The target was pyrroloquinoline quinone biosynthesis protein PqqD, from the bacterial candidate phyla.

Target sequence: MQLNILNKKPKRLWEWREYKKGSLIENGIVLNKTATFIWKLCDGKRSVNQIIREVLKKYNTSEERVKGDVLDWIETLLKEKTIELN

Starting antibody Fv, numbered sequentially along each chain: VH: EVQLVESGPALVKPTQTLTLTCSFSGFSLGTSLVAISWIRQPPGKALEWLALILSYEDIEYITYSSSLKTRLTISKDTSKSQVVLTMTNMDPVDTATYYCARAGAPSRYQPFVIDLWGRGTLVTVSS VL: QPVLTQPPSASGTPGQRVTISCSGSSSIMRRSFVSWYQQVPGTAPKLLIYGDDERPSGVPDRFSGSKSATSASLAISGLQSEDEADYYCAARDGSDARGTVFGGGTKLTVL

Predicted structure:
Amino acid sequence: MQLNILNKKPKRLWEWREYKKGSLIENGIVLNKTATFIWKLCDGKRSVNQIIREVLKKYNTSEERVKGDVLDWIETLLKEKTIELN
Amino acid sequence: EVQLVESGPALVKPTQTLTLTCSFSGFSLGTSLVAISWIRQPPGKALEWLALILSYEDIEYITYSSSLKTRLTISKDTSKSQVVLTMTNMDPVDTATYYCARAGAPSRYQPFVIDLWGRGTLVTVSS
Amino acid sequence: QPVLTQPPSASGTPGQRVTISCSGSSSIMRRSFVSWYQQVPGTAPKLLIYGDDERPSGVPDRFSGSKSATSASLAISGLQSEDEADYYCAARDGSDARGTVFGGGTKLTVL
Repeated sequence: MQLNILNKKPKRLWEWREYKKGSLIENGIVLNKTATFIWKLCDGKRSVNQIIREVLKKYNTSEERVKGDVLDWIETLLKEKTIELN
Repeated sequence: EVQLVESGPALVKPTQTLTLTCSFSGFSLGTSLVAISWIRQPPGKALEWLALILSYEDIEYITYSSSLKTRLTISKDTSKSQVVLTMTNMDPVDTATYYCARAGAPSRYQPFVIDLWGRGTLVTVSS
Repeated sequence: QPVLTQPPSASGTPGQRVTISCSGSSSIMRRSFVSWYQQVPGTAPKLLIYGDDERPSGVPDRFSGSKSATSASLAISGLQSEDEADYYCAARDGSDARGTVFGGGTKLTVL
């Protein structure tokens, strides 16, 4: 299941607004700055693997932690009906 | 302690502009992810959402019913803990109970869910 | 017609289970959470269900919500006379909107 997700391409389903501390998705979800960065990459054209690589470039932390955090955010966004996987 | 109270005229003549004020207490716009919404209900008919205003951190977010957008303006008065709705060119079909409501309290993921309603104020539009 | 469609009426006797439907497009049902409101005649509405199936504090567990691809449902088990009210579903309109739409309402009569 998780390996299948890594090749999927998440796509945002809602409009959103950015502000100083993160973003507001118009279905009512508030994202912090890190989650906003991940959210912006959910364009339907990048795989989850590609998103992980972009987050690794931005944050100085371990690959295992970044992978876990990205997968956790993707799962949360799916559960809250904010993205779809293609 | 959390309260919302609608105020405004009980009677409005056709073509006039309606001004309604929502006075709220027990919470603040801007420090919590909470919005104020206006909803109306003609006598014996269904609820109709009108407008929403959110002020949170450095976001100000306003939306209107698409069918009534050209007639509605919503604003806040930060000095008085009030939200004001104006509706132009009133007509007898706009006769309704107008509700002020709070959105966003029951879930941090769903701040636009209406969780507290004012008692409403009846506005009659008649010559 | 309306974005969310409810039957105009429903009825039951005390102790029975009744359901009230709320139909919409697959787009609104897939992209939005449904909430339900109870309105006792002469009073303001009150939140009954949010997030498709969540109950706020103080709402009895005999009220429950569910949702499928094109429909949401409110179920009331152990029907009581005080449940006689109008019931409204609500969701955010997914077409161009950032606003809330309400269903047409269902008048529940307890016989």

All structures and effects described here are model predictions, untested by experiment.

Were the starting antibody to take on VH P111D + VL R98N, the predicted result would be a large loss of binding. VH P111, in CDR-H3, had rested against target G28, while VL R98, in CDR-L3, had formed a salt bridge with target E26 despite lying near target R17. The mutant could not be placed reliably. Burying a carboxylate or losing the salt bridge might have been responsible.

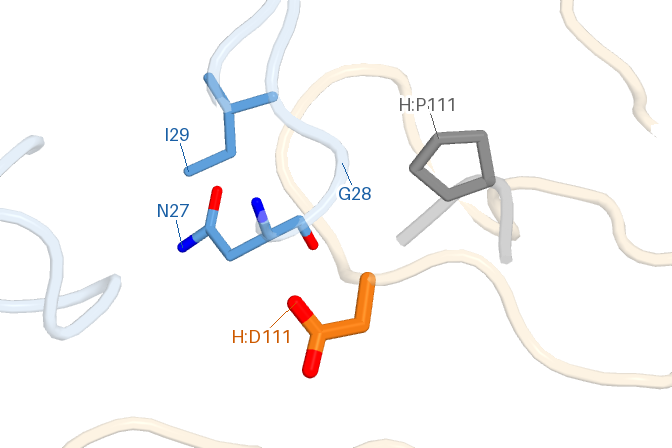
VH P111D laid onto the earlier pose near target N27, G28 and I29, with the old side chain gray, the new one orange and target residues blue. Each close-up shows one of several predicted models, with close polar atoms joined by dashes; the discussion ignores those that don't recur across predictions.

Seemingly, the predicted affinity of VH Y56F + Y109D was about the same as that of the starting design, which remained the current lead. In CDR-H2, VH Y56 had only grazed target Y19, whereas phenylalanine reached target V30. In CDR-H3, VH D109 replaced a ring lying against target E80 with a like charge. A hydrophobic gain may have offset the repulsion.

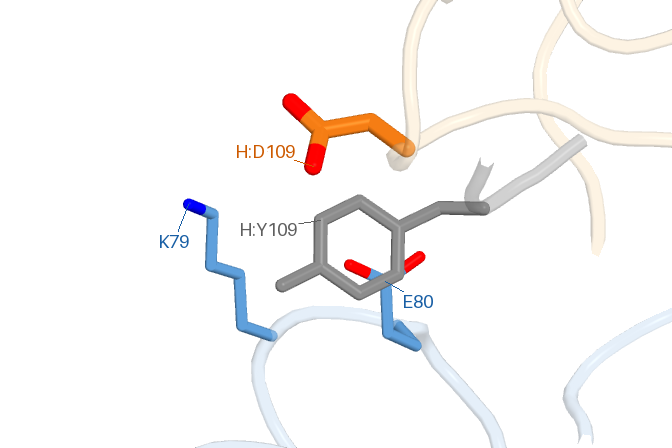
VH Y109D near target K79 and E80, with the old binder laid onto the new pose.

Relative to the current lead, VH Y56I seemed to disfavor complex formation in the model. No dependable pose emerged, and the tyrosine's faint contact with target Y19 hardly explained that. Since phenylalanine had been accommodated, a flat ring may have suited this loop better than a β-branched side chain.

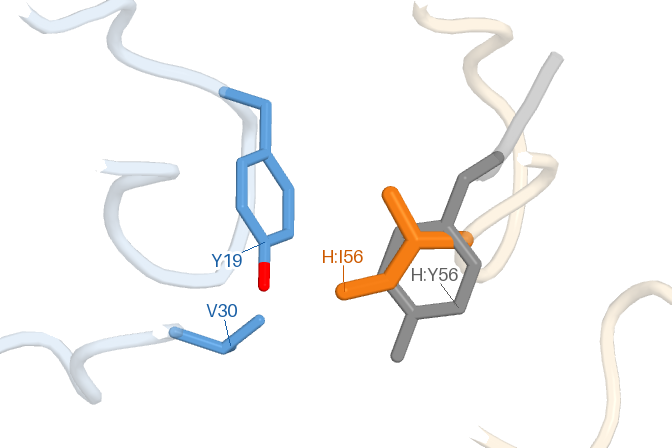
VH Y56I with target Y19 and V30.

After VH L33V + E57G, the antibody was expected to bind much as before, and the pair was not kept. Valine preserved the CDR-H1 contact with target V30. Glycine, in CDR-H2, gave up contact with target Y19 and the salt bridge to target K21, while VH L54 met target L24 and VL R98 met target E15. That salt bridge appeared dispensable.

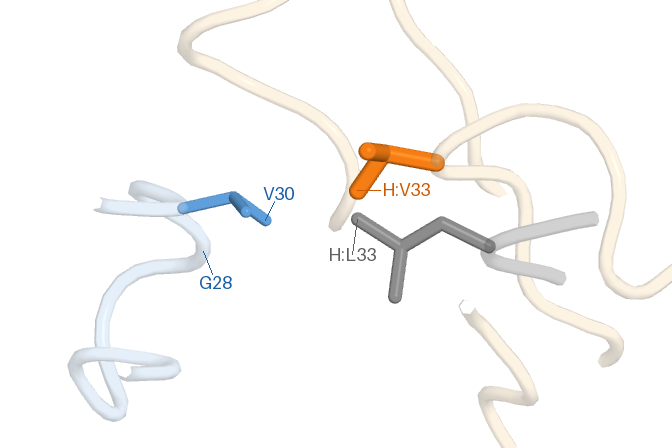
VH L33V with target G28 and V30.

For VH Y61D, the computed verdict was an impaired binder. This CDR-H2 tyrosine had lain against target R17 and E26, and the mutant had no trustworthy pose. Aspartate could in principle have paired with the arginine, but repulsion from the glutamate or the cost of shedding water may have prevailed.

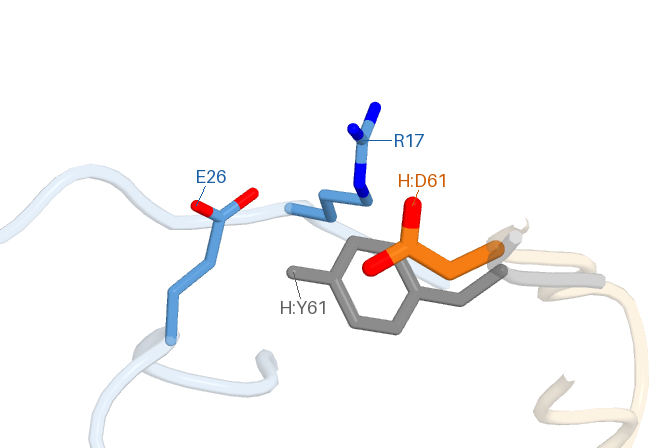
VH Y61D laid onto the earlier pose beside target R17 and E26.

Following VH Y61A + P111K, the antibody was predicted to bind more strongly, and this mutant became the current lead. VH A61 merely brushed target R17, Y19 and L24, but VH K111 extended the proline's contact with target G28 to I29, as a long aliphatic stem can. VH D58 gained a hydrogen bond to the target K21 backbone, VH L54 reached target L24, and VH E57 lost its target contacts. Neither mutation could be credited alone, but the ring at VH 61 was evidently not essential.

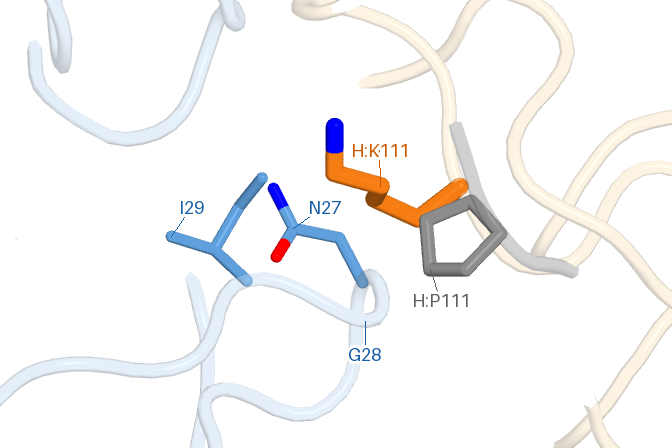
VH P111K near target N27, G28 and I29, with the old binder laid onto the new pose.

Adding VH L33F + VL R92A brought a large predicted loss of binding, leaving the complex without a credible pose. VH L33 had touched target V30, while VL R92, in CDR-L3, had lain against target W14 and hydrogen-bonded to the target E26 backbone. Phenylalanine may have crowded a site that accepted leucine and valine, and alanine could replace neither of the arginine's roles.

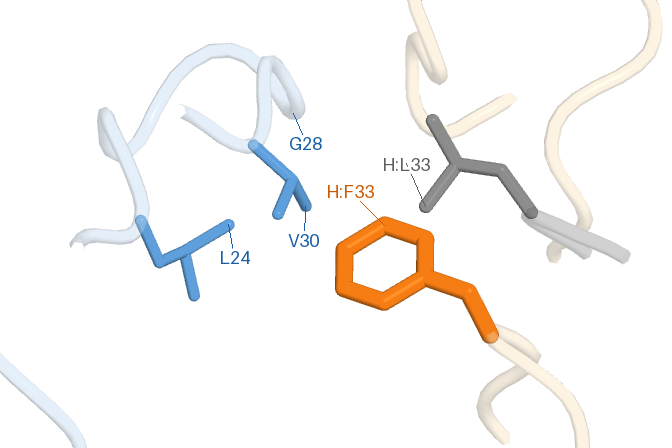
VH L33F with target L24, G28 and V30.

The modelled affinity of VH Y109W appeared lower than that of the current lead. Tyrosine had lain against target K79 and E80, while tryptophan touched T76 and E80 on the same helix. VH K111 lost target I29, and VH D58 lost its bond to the target K21 backbone while gaining contact with target Y19. The larger ring perhaps disturbed the fit beyond its own site.

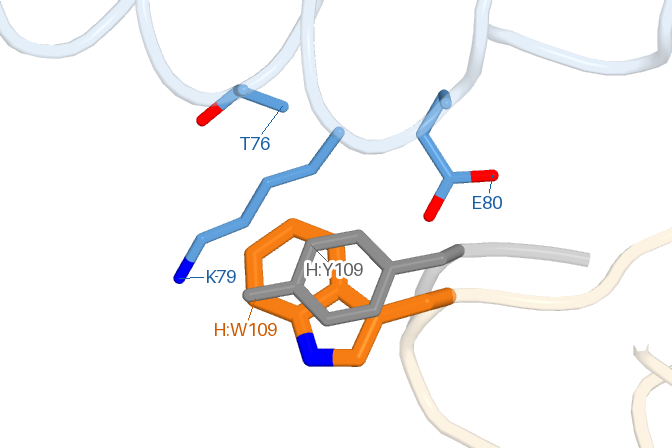
VH Y109W with target T76, K79 and E80.

Compared with the current lead, VH E60R was predicted to disfavor complex formation. The backbone hydrogen bond from this CDR-H2 position moved from target Y19 to R17 as the pose shifted. VH K111 gained a salt bridge with target E80, but VH Y56 left target V30 for Y19, and VH D58 lost its bonds to the backbone of target K20 and K21. The new contacts apparently did not repay those losses.

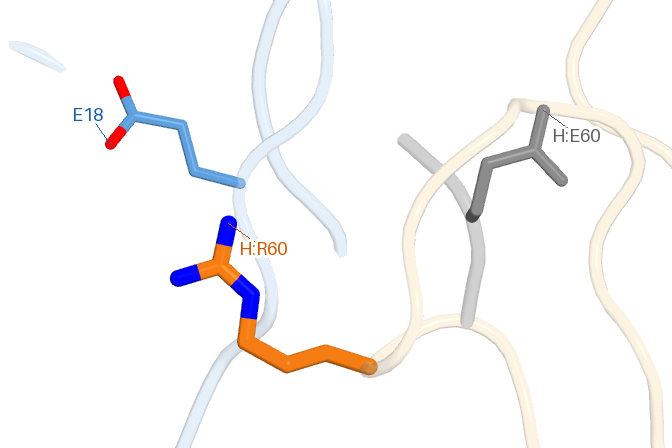
VH E60R near target E18, with the old binder laid onto the new pose.

After VH A61Y + I114L, predicted binding was about unchanged, and the current lead stood. The restored tyrosine covered target R17, L24 and E26 more fully than alanine, while VH 114, in CDR-H3, had no lasting target contact in either form. Hydrogen bonds from VH D58 to target K21 and from the VH I62 backbone to target R17 disappeared, possibly cancelling the extra packing.

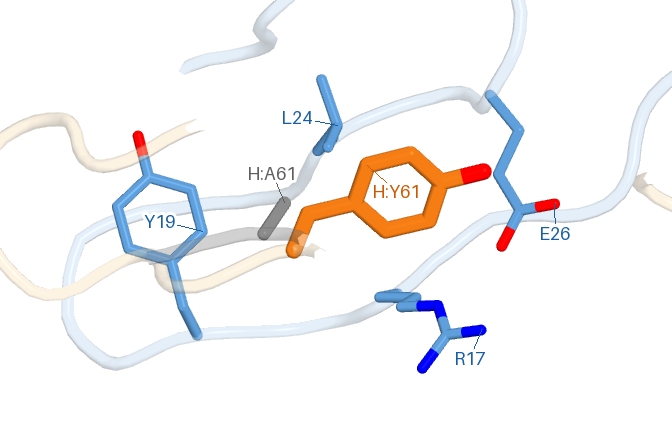
VH A61Y with target R17, Y19, L24 and E26.

For VH E57G on its own, the computed verdict was an improved binder, and it became the current lead. Neither glutamate nor glycine held a contact with the target here, so the effect was presumably indirect, perhaps through freer CDR-H2 geometry. VH Y109 left target K79 for I29 and W73, and VH K111 formed a backbone-to-backbone hydrogen bond with target G28. Meanwhile, VH Y56 lost target V30 and VH I59 lost target L24.

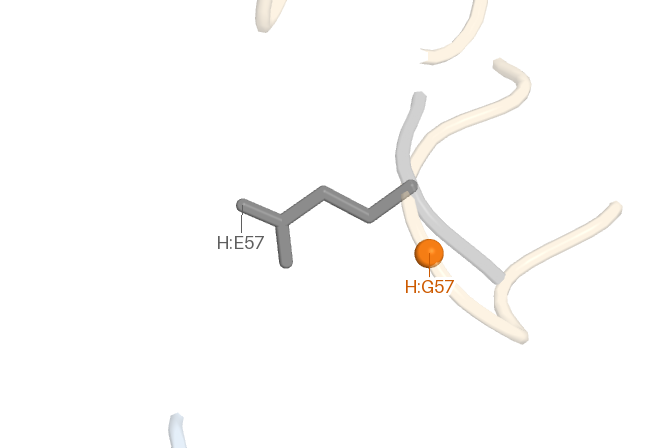
VH E57G, with no target residue close enough to be drawn.

Following VH A61F + VL S32T, the antibody was predicted to bind more weakly. Where alanine had made only glancing contact, VH F61 spread across target E15 to R17 and L24 to E26. In CDR-L1, where serine had skimmed target W14 and K81, VL T32 made a backbone hydrogen bond to K81. However, the pose shifted, separating VH L33 from target V30, VH L54 from target L24 and VH D58 from the target K20 backbone. Those losses seemed to outweigh the local gains.

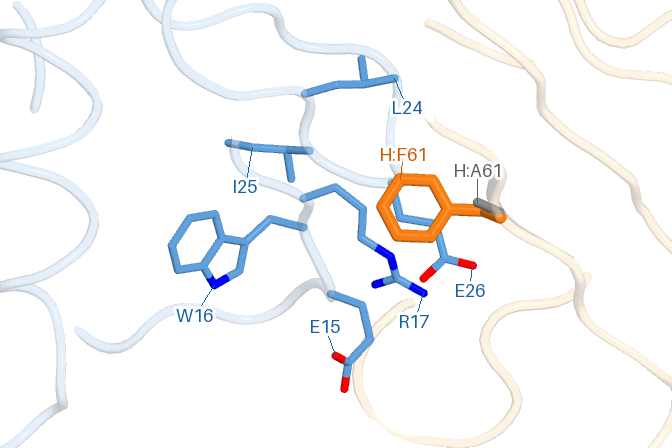
VH A61F near target E15 to R17 and L24 to E26, with the old binder laid onto the new pose.

With VH A61F + V113I, the predicted result was an improvement in binding, and this mutant became the current lead. This time the phenylalanine settled against target R17, L24 and E26, offering a nonpolar face to their aliphatic portions. VH 113, in CDR-H3, had no persistent target contact before or after, but nearby VH Q110 now touched target I29 and hydrogen-bonded to the side chain and backbone of target E80. VH I62 and T63 lost their bonds to target R17. Isoleucine may have helped position CDR-H3, although neither mutation was tested alone.

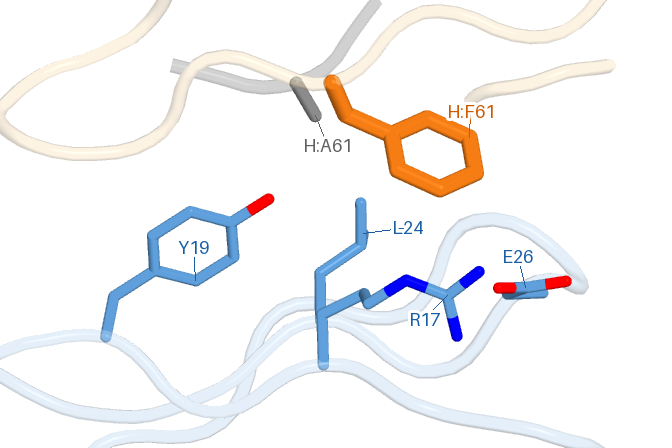
VH A61F with target R17, Y19, L24 and E26.

The predicted affinity of VL R30Y + R31E was far lower than that of the current lead. In CDR-L1, VL R30 had formed a salt bridge with target E84, while VL R31 had lain against target L13, bonded to its backbone, and used its own backbone to bond to target W14. No convincing pose remained. Removing both positive charges and adding an acid probably undermined this anchor.

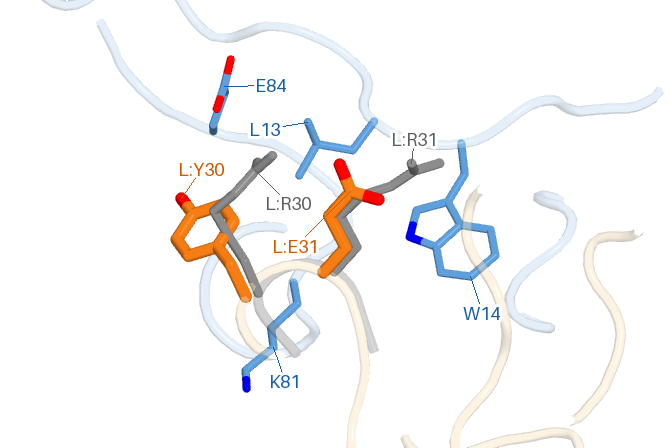
VL R30Y + R31E with target L13, W14, K81 and E84.

Relative to the current lead, VH I59Y seemed to disfavor complex formation strongly in the model. This CDR-H2 isoleucine had fitted against target Y19 and V30, and the mutant's placement was uncertain. Tyrosine was probably too long for that hydrophobic site.

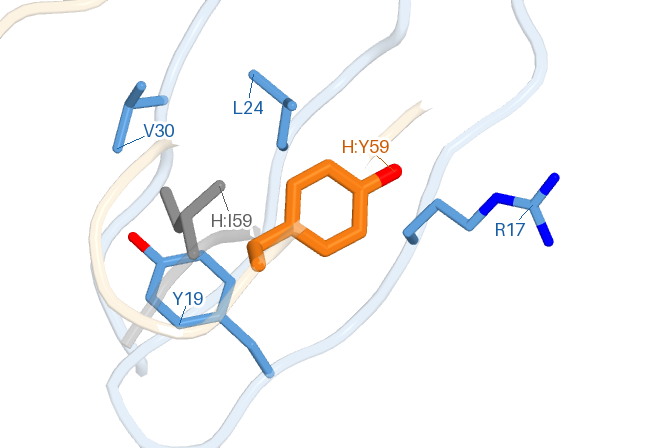
VH I59Y with target R17, Y19, L24 and V30.

The best design overall therefore carried VH E57G + Y61F + P111K + V113I relative to the start. It was predicted to bind far better, with a confidently modelled interface.

Final sequence: VH: EVQLVESGPALVKPTQTLTLTCSFSGFSLGTSLVAISWIRQPPGKALEWLALILSYGDIEFITYSSSLKTRLTISKDTSKSQVVLTMTNMDPVDTATYYCARAGAPSRYQKFIIDLWGRGTLVTVSS VL: QPVLTQPPSASGTPGQRVTISCSGSSSIMRRSFVSWYQQVPGTAPKLLIYGDDERPSGVPDRFSGSKSATSASLAISGLQSEDEADYYCAARDGSDARGTVFGGGTKLTVL

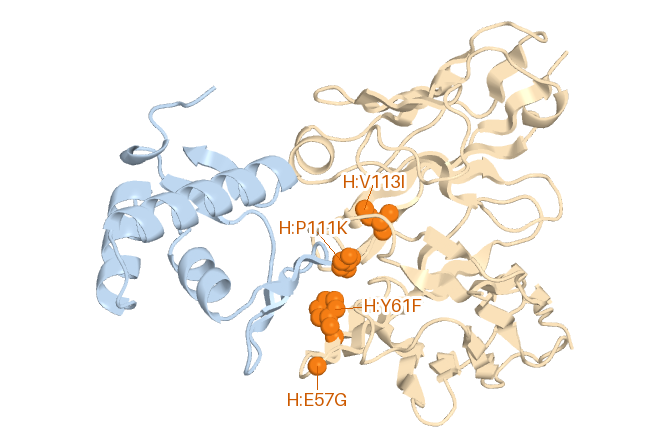
The final complex, with the target pale blue, the binder pale orange and the side chains that differ from the start as orange spheres.

Taken together, the predictions favored compact aliphatic residues at VH 33, 54 and 59 against target Y19, L24 and V30, and phenylalanine at VH 61 over target R17, L24 and E26, at least alongside VH I113. In CDR-H2, they also favored glycine at VH 57 and aspartate at VH 58 bonding to the backbone of target K20 and K21. In CDR-H3, the preferred arrangement had VH Y109 against target I29 and the helix bearing W73, T76 and E80, VH Q110 bonding to target E80, and VH K111 and F112 beside target G28. Arginines at VL 30, 31 and 92 served target E84, L13, W14 and the E26 backbone, with VL F33 against target E80 and K81.

The predictions argued against extra bulk at VH 59 or 109, isoleucine at VH 56, arginine at VH 60 and aspartate at VH 61. On the weaker evidence of paired mutations, they also discouraged phenylalanine at VH 33, aspartate at VH 111, threonine at VL 32 and removing the VL arginines. New contacts generally did not pay when they came with a shifted pose that broke the backbone hydrogen bonds of VH D58.